# Editing an antibody against an Eggerthellaceae regulator

The target, a predicted transcriptional regulator from Eggerthellaceae: MENTSLKSQVGSNIARLRTAAGIPQGSFALMVGVSRQYLIDIESGRANPTVDVLERIAGGLDIPIRALFEDF

The starting antibody Fv: VH: EVQLLESGGGLVQPGGSLRLSCAASGFTFSDYAMSWVRQAPGKGLEWVSAISISGDSTYYADSVKGRFTISRDNSKNTLYLQMNSLRAEDTAVYYCVKNRFKGARISPAGMGSWGRGTTVTVSS VL: QSVLTQPPSVSEAPGQRVTIACSGSSSNIGANFVSWYQQLPGKAPTLLIYYAFLRPSGVSDRFSGSKSGTSASLAISGLQSEDEADYYCAAWDSSLSAFVFGGGTKVTVL

Predicted structure:
């Protein structure tokens, strides 16, 4: 069973950390190699991104991947 | 390795002008917003100004608005601070500061690398 | 007075733990992450903590950050003489449209 609260937590963290870094959503999608719509779906918790995608997102935010799973 | 080298500081009389420069290397300058932060002798840190990646947005502390102008030349990897109508209270070490985050506007999450500073003394 | 409030100094014996409080408001720490900077005597500041909790590469895990509401805290465990420095909290203030610093805290190792 997929844990929808985990996808929502990770998506919320990505949105909060990206916004706090001051990086526009469209620019960030380009930076990390995903479509803007896919990033929207990830941040809203609708998508189930792969570990490889999460690694690119964490790299774009200059954080360790584990930070995406913390309470912010 | 990120290097930020400030220059252009010196001794100037009240009402005078100085132009500070910051030469950047070791990173893609045009990918990062930049700031100036100052520290008066024996005092704490005070943010002075920031500039967006393209240079089209600029921000200033109230204490310097109308007197200081931040600018950048991305083709020369150089940040500038034009300081006019200088006052004794502008006496400080001025630091060039790189935003931590690539592609970011002014970042609330933290400043990254700092230069060694250049000293400005405003005195009669 | 600084927009963010820090104690002017703290001190403890080697090996002990110190904490540095940073008090703000809803427009700065309440809305934005805090960062912490270490300034060794005679040196430029360096980034110590960002996103309230995270350490840049090369920063010892003896340093940790926390945030609650409109306040933040820096902790230094296993206090060593090389930790004697000034420590500044900082955050973006959305109402001032400015980056704001605390007044700084001098850490002394007894």
């Amino acid at each position: 069973m997929e844990n929808t609260s985990l996808k929502s937590q990770v998506g919320s963290n990505i949105a909060r950390l990206r916004t706090a870094a001051g990086i526009p959503q469209g620019s960030f999608a380009l930076m990390v190699g995903v479509s803007r719509q896919y990033l929207i779906d990830i941040e809203s918790g609708r998508a189930n991104p792969t570990v490889d995608v999460l690694e690119r997102i964490a790299g774009g935010l200059d954080i360790p991947i584990r930070a995406l799973f913390e309470d912010f | 390795e990120v290097q930020l080298l400030e220059s252009g500081g010196g001794l100037v009389q009240p009402g005078g002008s100085l132009r500070l420069s910051c030469a950047a290397s070791g990173f893609t300058f045009s990918d990062y917003a930049m700031s100036w932060v100052r520290q008066a002798p024996g005092k704490g840190l005070e943010w002075v100004s920031a500039i967006s990646i393209s240079g089209d947005s600029t921000y200033y502390a109230d204490s310097v608005k109308g007197r200081f102008t931040i600018s950048r030349d991305n083709s020369k990897n150089t940040l500038y601070l034009q300081m006019n109508s200088l006052r004794a209270e502008d006496t400080a070490v001025y630091y060039c500061v790189k935003n931590r985050f690539k592609g970011a506007r002014i970042s609330p999450a933290g400043m990254g690398s700092w230069g060694r500073g250049t000293t400005v003394t405003v005195s009669s | 007075q600084s927009v963010l409030t820090q104690p002017p100094s703290v001190s403890e014996a080697p090996g002990q733990r110190v904490t540095i409080a940073c008090s703000g408001s809803s427009s700065n720490i309440g809305a934005n992450f805090v960062s912490w900077y270490q300034q060794l005597p005679g040196k430029a500041p360096t980034l110590l903590i960002y996103y309230a909790f995270l350490r840049p590469s090369g920063v010892s895990d003896r340093f940790s950050g926390s945030k609650s509401g409109t306040s933040a805290s820096l902790a230094i465990s296993g206090l060593q003489s090389e930790d004697e420095a000034d420590y500044y909290c900082a955050a973006w203030d959305s109402s001032l449209s400015a980056f704001v610093f605390g007044g700084g805290t001098k850490v002394t190792v007894l």

The site spans the target's helical R16, L17, A20, A21, L61 and A67 and loop residues G22, D62, I63 and F72. All structures and binding changes here are computed, not measured.

Binder residues are marked VH or VL and numbered sequentially along each chain; unmarked residues are the target's. The parent is the best design so far.

## Variant 1

Problem. In CDR-H3, VH F101 touches A21 and L61, while VH P108 and A109 meet A20. VL F53, in CDR-L2, touches F72. Do VH F101L, P108F and A109F with VL F53N give a stronger or weaker predicted binder?

Solution. Weaker, so the parent stays. VH F108 reaches A20 and A21, but VH L101 keeps only L61, and VH F109 and VL N53 make no lasting contact. The backbone hydrogen bond from VH 109 to A20 disappears, perhaps because a ring cannot fit so close.

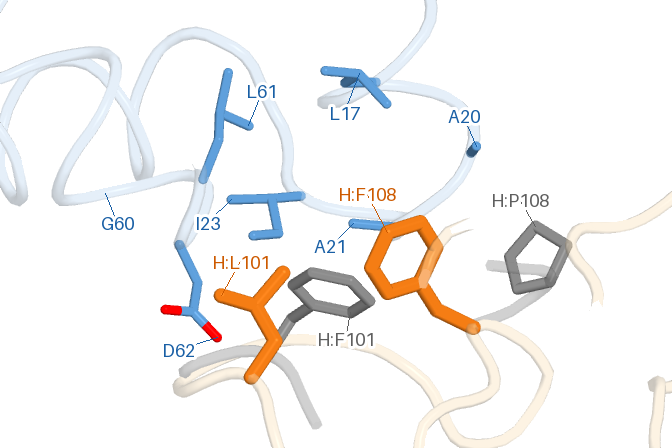
VH F101L and P108F near A20, A21 and L61, with old side chains gray, new ones orange and target residues blue. Here and below, any dashes link polar atoms that lie close in one sampled model; the discussion ignores those that don't recur across predictions.

## Variant 2

Problem. VH R100 forms a salt bridge with D62, VH R105 bonds backbone to backbone with G22, and VH D31 and S54 have no stable contacts. Where do VH D31S, S54G, R100T and R105D leave predicted binding relative to the parent?

Solution. Far behind. VH D105 keeps the G22 bond and meets P24, but VH T100 only grazes D62. Losing the charge pair is the likeliest cause.

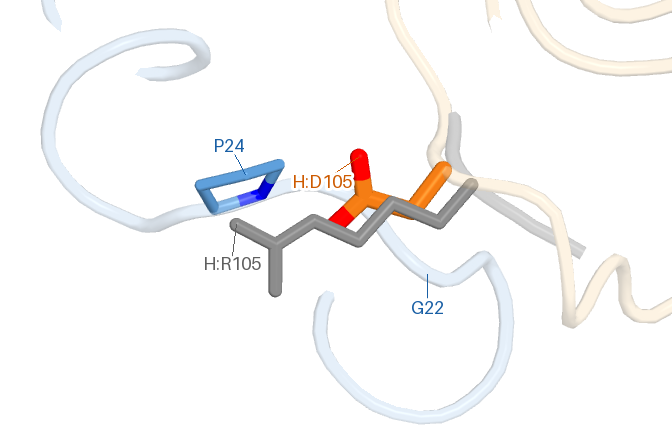
VH R105D beside G22 and P24.

## Variant 3

Problem. VH A109 bonds to A20's backbone, and VL F33 in CDR-L1 covers R16, L17, A20 and F72. With VH A109W and VL F33V, is the binder predicted to become less sticky?

Solution. Yes, much less, and the model cannot place it reliably. Tryptophan may crowd A20, while valine may leave the neighbouring surface uncovered.

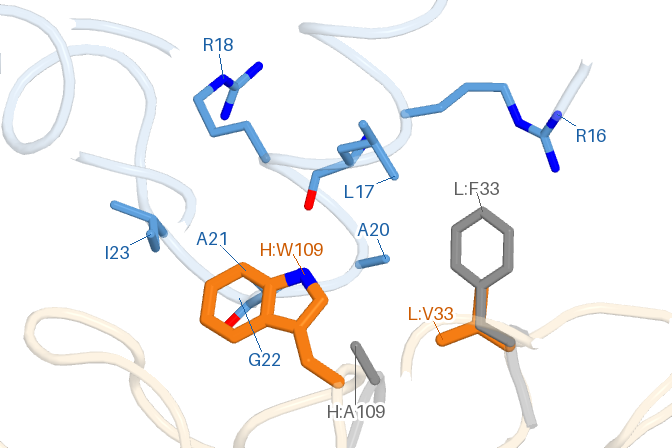
VL F33V and VH A109W on the parent's pose, near R16, L17 and A20.

## Variant 4

Problem. VH G103 skirts G22, I23, P24 and M31, and VH A104 and R105 meet G22. VL Y51 touches L17 and I63 and hydrogen-bonds to L17's backbone. Is predicted binding worse after VH G103Y, A104M and R105Y with VL Y51P?

Solution. Yes, far worse, with no dependable pose. Proline cannot supply tyrosine's hydroxyl or broad ring, though the three VH edits may also contribute.

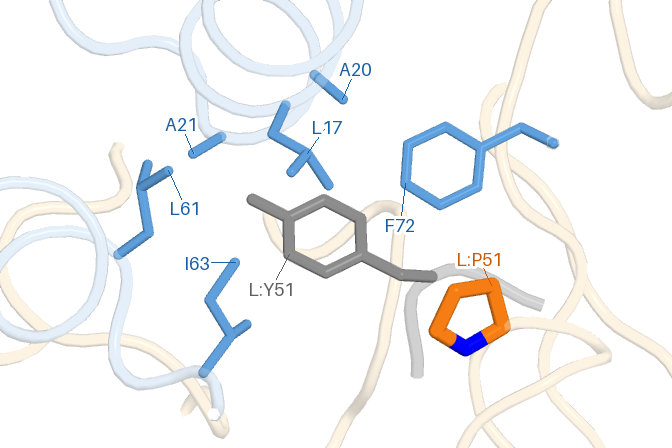
VL Y51P near L17 and I63.

## Variant 5

Problem. VH F101 and S107 both touch A21, while VL F33 and F53 share F72. Would VH F101L and S107T with VL F33E and F53L strengthen or weaken predicted binding?

Solution. Weaken it greatly. Both leucines retain their positions' contacts, but VH T107 hardly reaches A21, VL E33 keeps only A20, and hydrogen bonds to L17, A20 and G22 vanish. A carboxylate probably suits this largely nonpolar patch poorly, despite nearby R16.

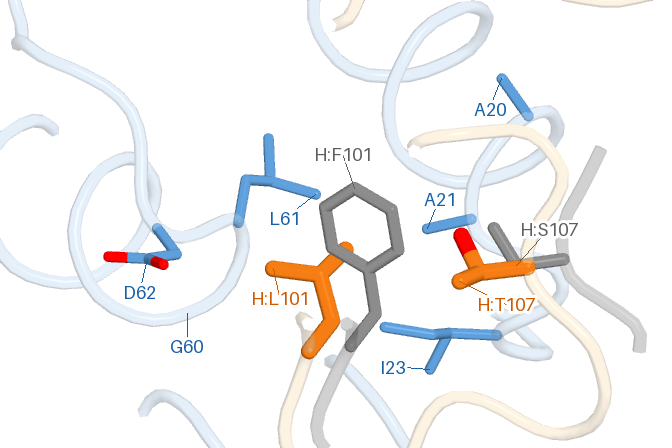
VH F101L and S107T near A21, L61 and D62.

## Variant 6

Problem. VH G103 only brushes the target, and VL F33 lies against R16, L17, A20 and F72. Where does the variant with VH G103W and VL F33Y stand in predicted binding?

Solution. Ahead, and it becomes the parent. VH W103 rests on S27, L30 and M31, and VH K102 now touches M31. VL Y33 still covers A20 and F72, adding hydrogen bonds to R16 and F72's backbone. Extra buried surface and the new hydroxyl could both help; their shares are unknown.

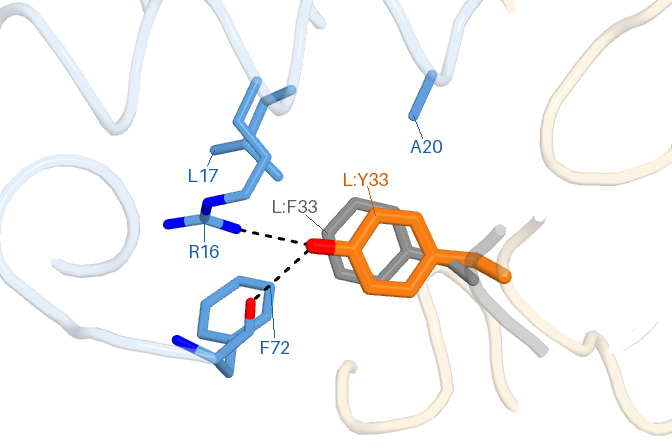
VL F33Y among R16, L17, A20 and F72.

## Variant 7

Problem. VH W103 covers S27, L30 and M31, VH R105 meets G22 and P24, and VH P108 grazes A20 and A21. VL L54 touches I63, A67 and F72. Do VH W103V, R105D and P108L with VL L54I reduce predicted stickiness?

Solution. Yes, sharply, and the binding geometry becomes uncertain. Valine is probably too short to replace tryptophan, but no edit is isolated.

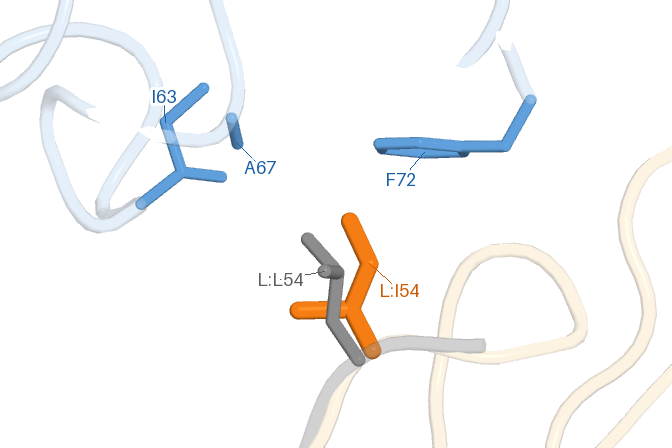
VL L54I on the parent's pose, near I63, A67 and F72.

## Variant 8

Problem. VL Y33 hydrogen-bonds to R16 and F72, and VL Y51 to L17; both flank A20. Does the model expect a worse binder after VL Y33V and Y51G?

Solution. Yes, much worse, and it finds no trustworthy arrangement. Removing both rings and their hydroxyls likely strips away much of VL's grip.

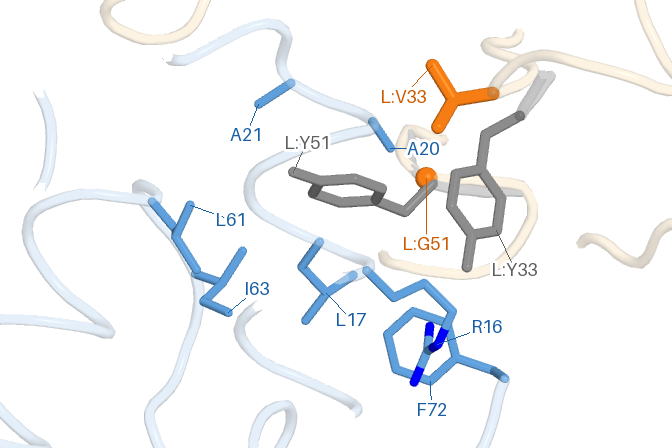
VL Y51G and Y33V on the parent's pose, near R16, L17, I63 and F72.

## Variant 9

Problem. VH W103 spans S27, L30 and M31, and VL Y33 bridges R16 and F72. VH S54 and VL S94 lack stable contacts. Is predicted binding stronger or weaker with VH S54G and W103F plus VL Y33L and S94D?

Solution. Weaker. VH F103 reaches only M31 and VL L33 only A20, while the other two positions still make no lasting contact. The smaller side chains apparently cover too little, and leucine offers no hydroxyl.

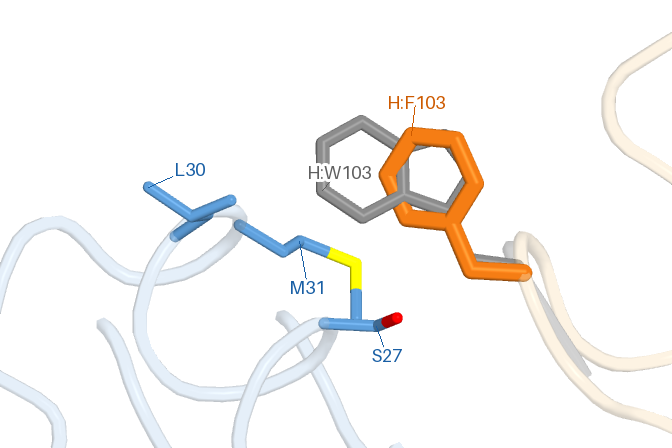
VH W103F beside S27, L30 and M31.

## Variant 10

Problem. In CDR-H3, VH N99 has no lasting target contact, and VH P108 sits loosely by A20 and A21. How do VH N99G and P108S compare with the parent in predicted binding?

Solution. They come out ahead, and both carry forward. VH S108 bonds to A20's backbone through its own backbone and its side chain, using donors that proline lacks. VH F101 gains I23, and VH S107 touches A21. VH G99 has no stable contact, though it may help the loop settle.

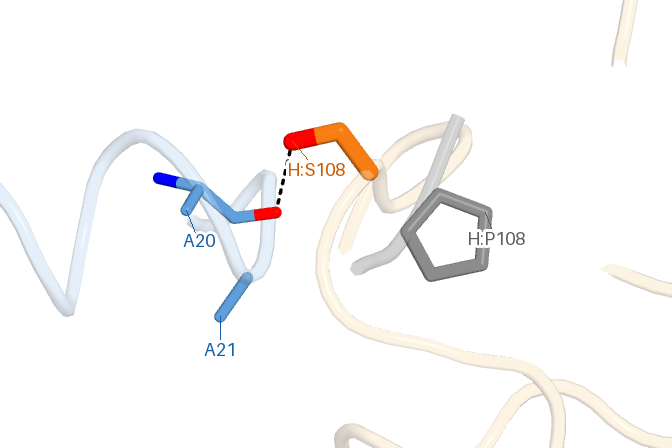
VH P108S beside A20 and A21.

## Variant 11

Problem. VH R100 pairs with D62, and VL Y33 touches A20 and F72, bonding to the latter's backbone. With VH R100K and VL Y33F, is the binder expected to be less sticky?

Solution. Yes, far less, with no reliable placement. The lost hydroxyl may matter, but lysine keeps the charge and the starting design had VL F33, so the contacts do not explain so large a fall.

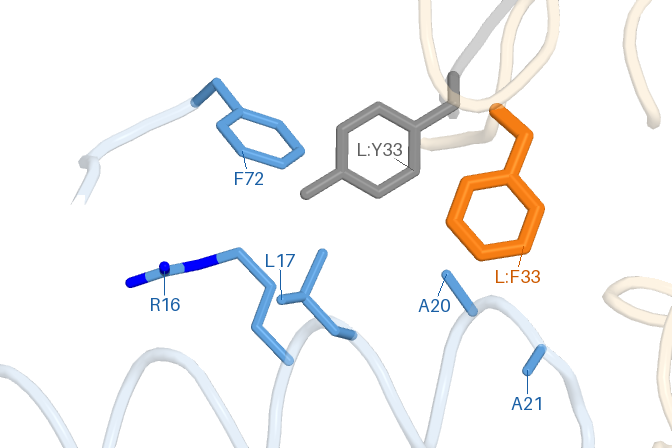
VL Y33F on the parent's pose, near R16, A20 and F72.

## Variant 12

Problem. VH R105 holds G22 through its backbone, while VL Y51 bonds to L17 and nestles among L17, I63 and F72. Is the predicted binder worse after VH R105K and VL Y51K?

Solution. Yes, by a wide margin, and its position is unresolved. A backbone bond should tolerate lysine, so the likelier trouble is a charge at VL 51 among hydrophobic residues.

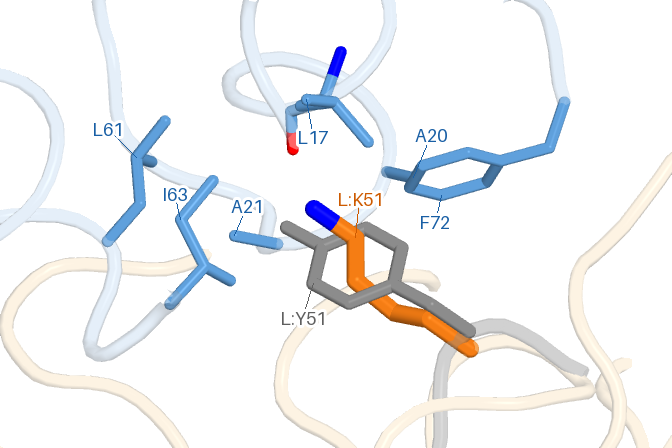
VL Y51K on the parent's pose, near L17, I63 and F72.

## Variant 13

Problem. VH R100 pairs with D62, and VH F101 lies against A21, I23 and L61. Would you expect VH R100Y and F101Y to give a stronger or weaker binder?

Solution. The prediction is much weaker, without a credible pose. Tyrosine cannot form the salt bridge, and a hydroxyl at VH 101 may be buried without a partner.

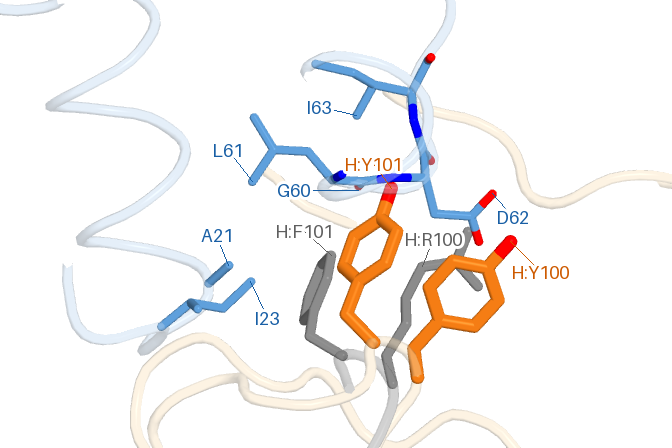
VH F101Y and R100Y on the parent's pose, near A21, I23, L61 and D62.

## Variant 14

Problem. VH R100 pairs with D62, VH R105 bonds to G22, and VL L54 touches I63 and F72. VL F99, in CDR-L3, lacks stable contacts. Where do VH R100K and R105N with VL L54I and F99W put predicted binding?

Solution. Ahead, making this the parent. VH K100 keeps the salt bridge, VH N105 keeps the backbone bond, and VL I54 adds P64. VL W99 has no lasting contact. Broader nonpolar contact may help, though no edit can be credited alone. VH R100K and VL L54I also appeared in variants 11 and 7, respectively, so those losses probably depended on the accompanying edits.

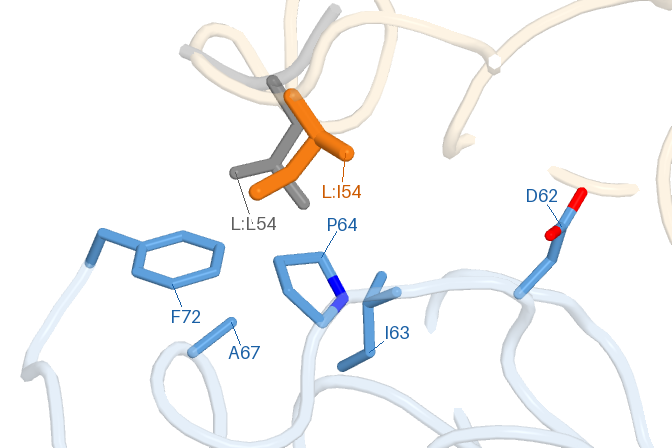
VL L54I beside I63, P64 and F72.

## Variant 15

Problem. VL Y50, a framework residue, hydrogen-bonds to D62's backbone, and VL Y51 meets L17, I63 and F72. Do VL Y50D and Y51R make the modelled binder less sticky?

Solution. Yes, far less, and its docking is uncertain. Aspartate may repel D62, while arginine brings charge to a hydrophobic patch.

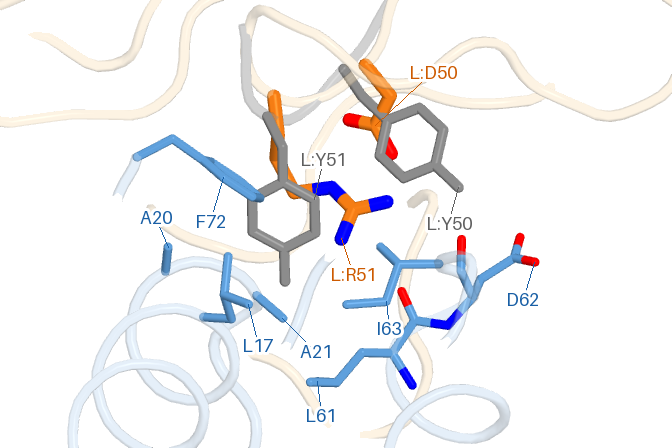
VL Y51R and Y50D on the parent's pose, near L17, D62, I63 and F72.

## What this target wants

Variant 14 is the best design, with a confidently modelled interface and predicted binding far above the start. It carries VH N99G, R100K, G103W, R105N and P108S, and VL F33Y, L54I and F99W.

Final sequence: VH: EVQLLESGGGLVQPGGSLRLSCAASGFTFSDYAMSWVRQAPGKGLEWVSAISISGDSTYYADSVKGRFTISRDNSKNTLYLQMNSLRAEDTAVYYCVKGKFKWANISSAGMGSWGRGTTVTVSS VL: QSVLTQPPSVSEAPGQRVTIACSGSSSNIGANYVSWYQQLPGKAPTLLIYYAFIRPSGVSDRFSGSKSGTSASLAISGLQSEDEADYYCAAWDSSLSAWVFGGGTKVTVL

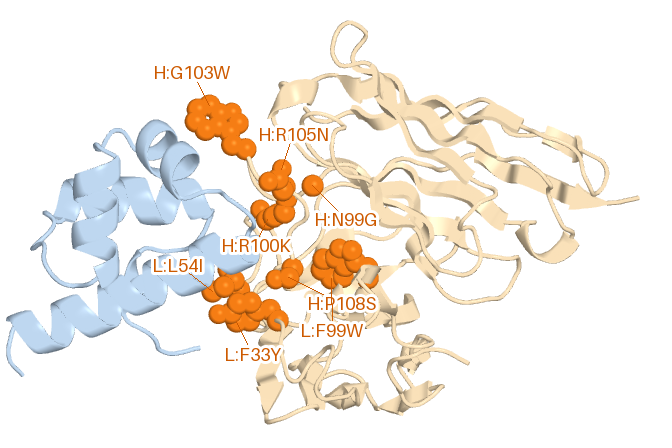
The final complex, with the target pale blue, the binder pale orange and side chains that differ from the start as orange spheres.

In CDR-H3, the predictions favor a positive charge at VH 100 for D62, phenylalanine at VH 101 against A21, I23 and L61, and tryptophan at VH 103 across S27, L30 and M31. VH 105 holds G22 through its backbone, and small residues at VH 107 to 109 hydrogen-bond to the backbone of A20 and A21.

They also favor tyrosines at VL 33, 50 and 51, combining ring surface with hydrogen bonds to R16, F72, D62 and L17, and nonpolar side chains at VL 53 and 54 beside I63, P64 and F72.

Since every variant combines edits, the cautions are inferences: avoid bulk at VH 109, a neutral VH 100, a smaller replacement for VH W103, and small or charged replacements for the VL tyrosines.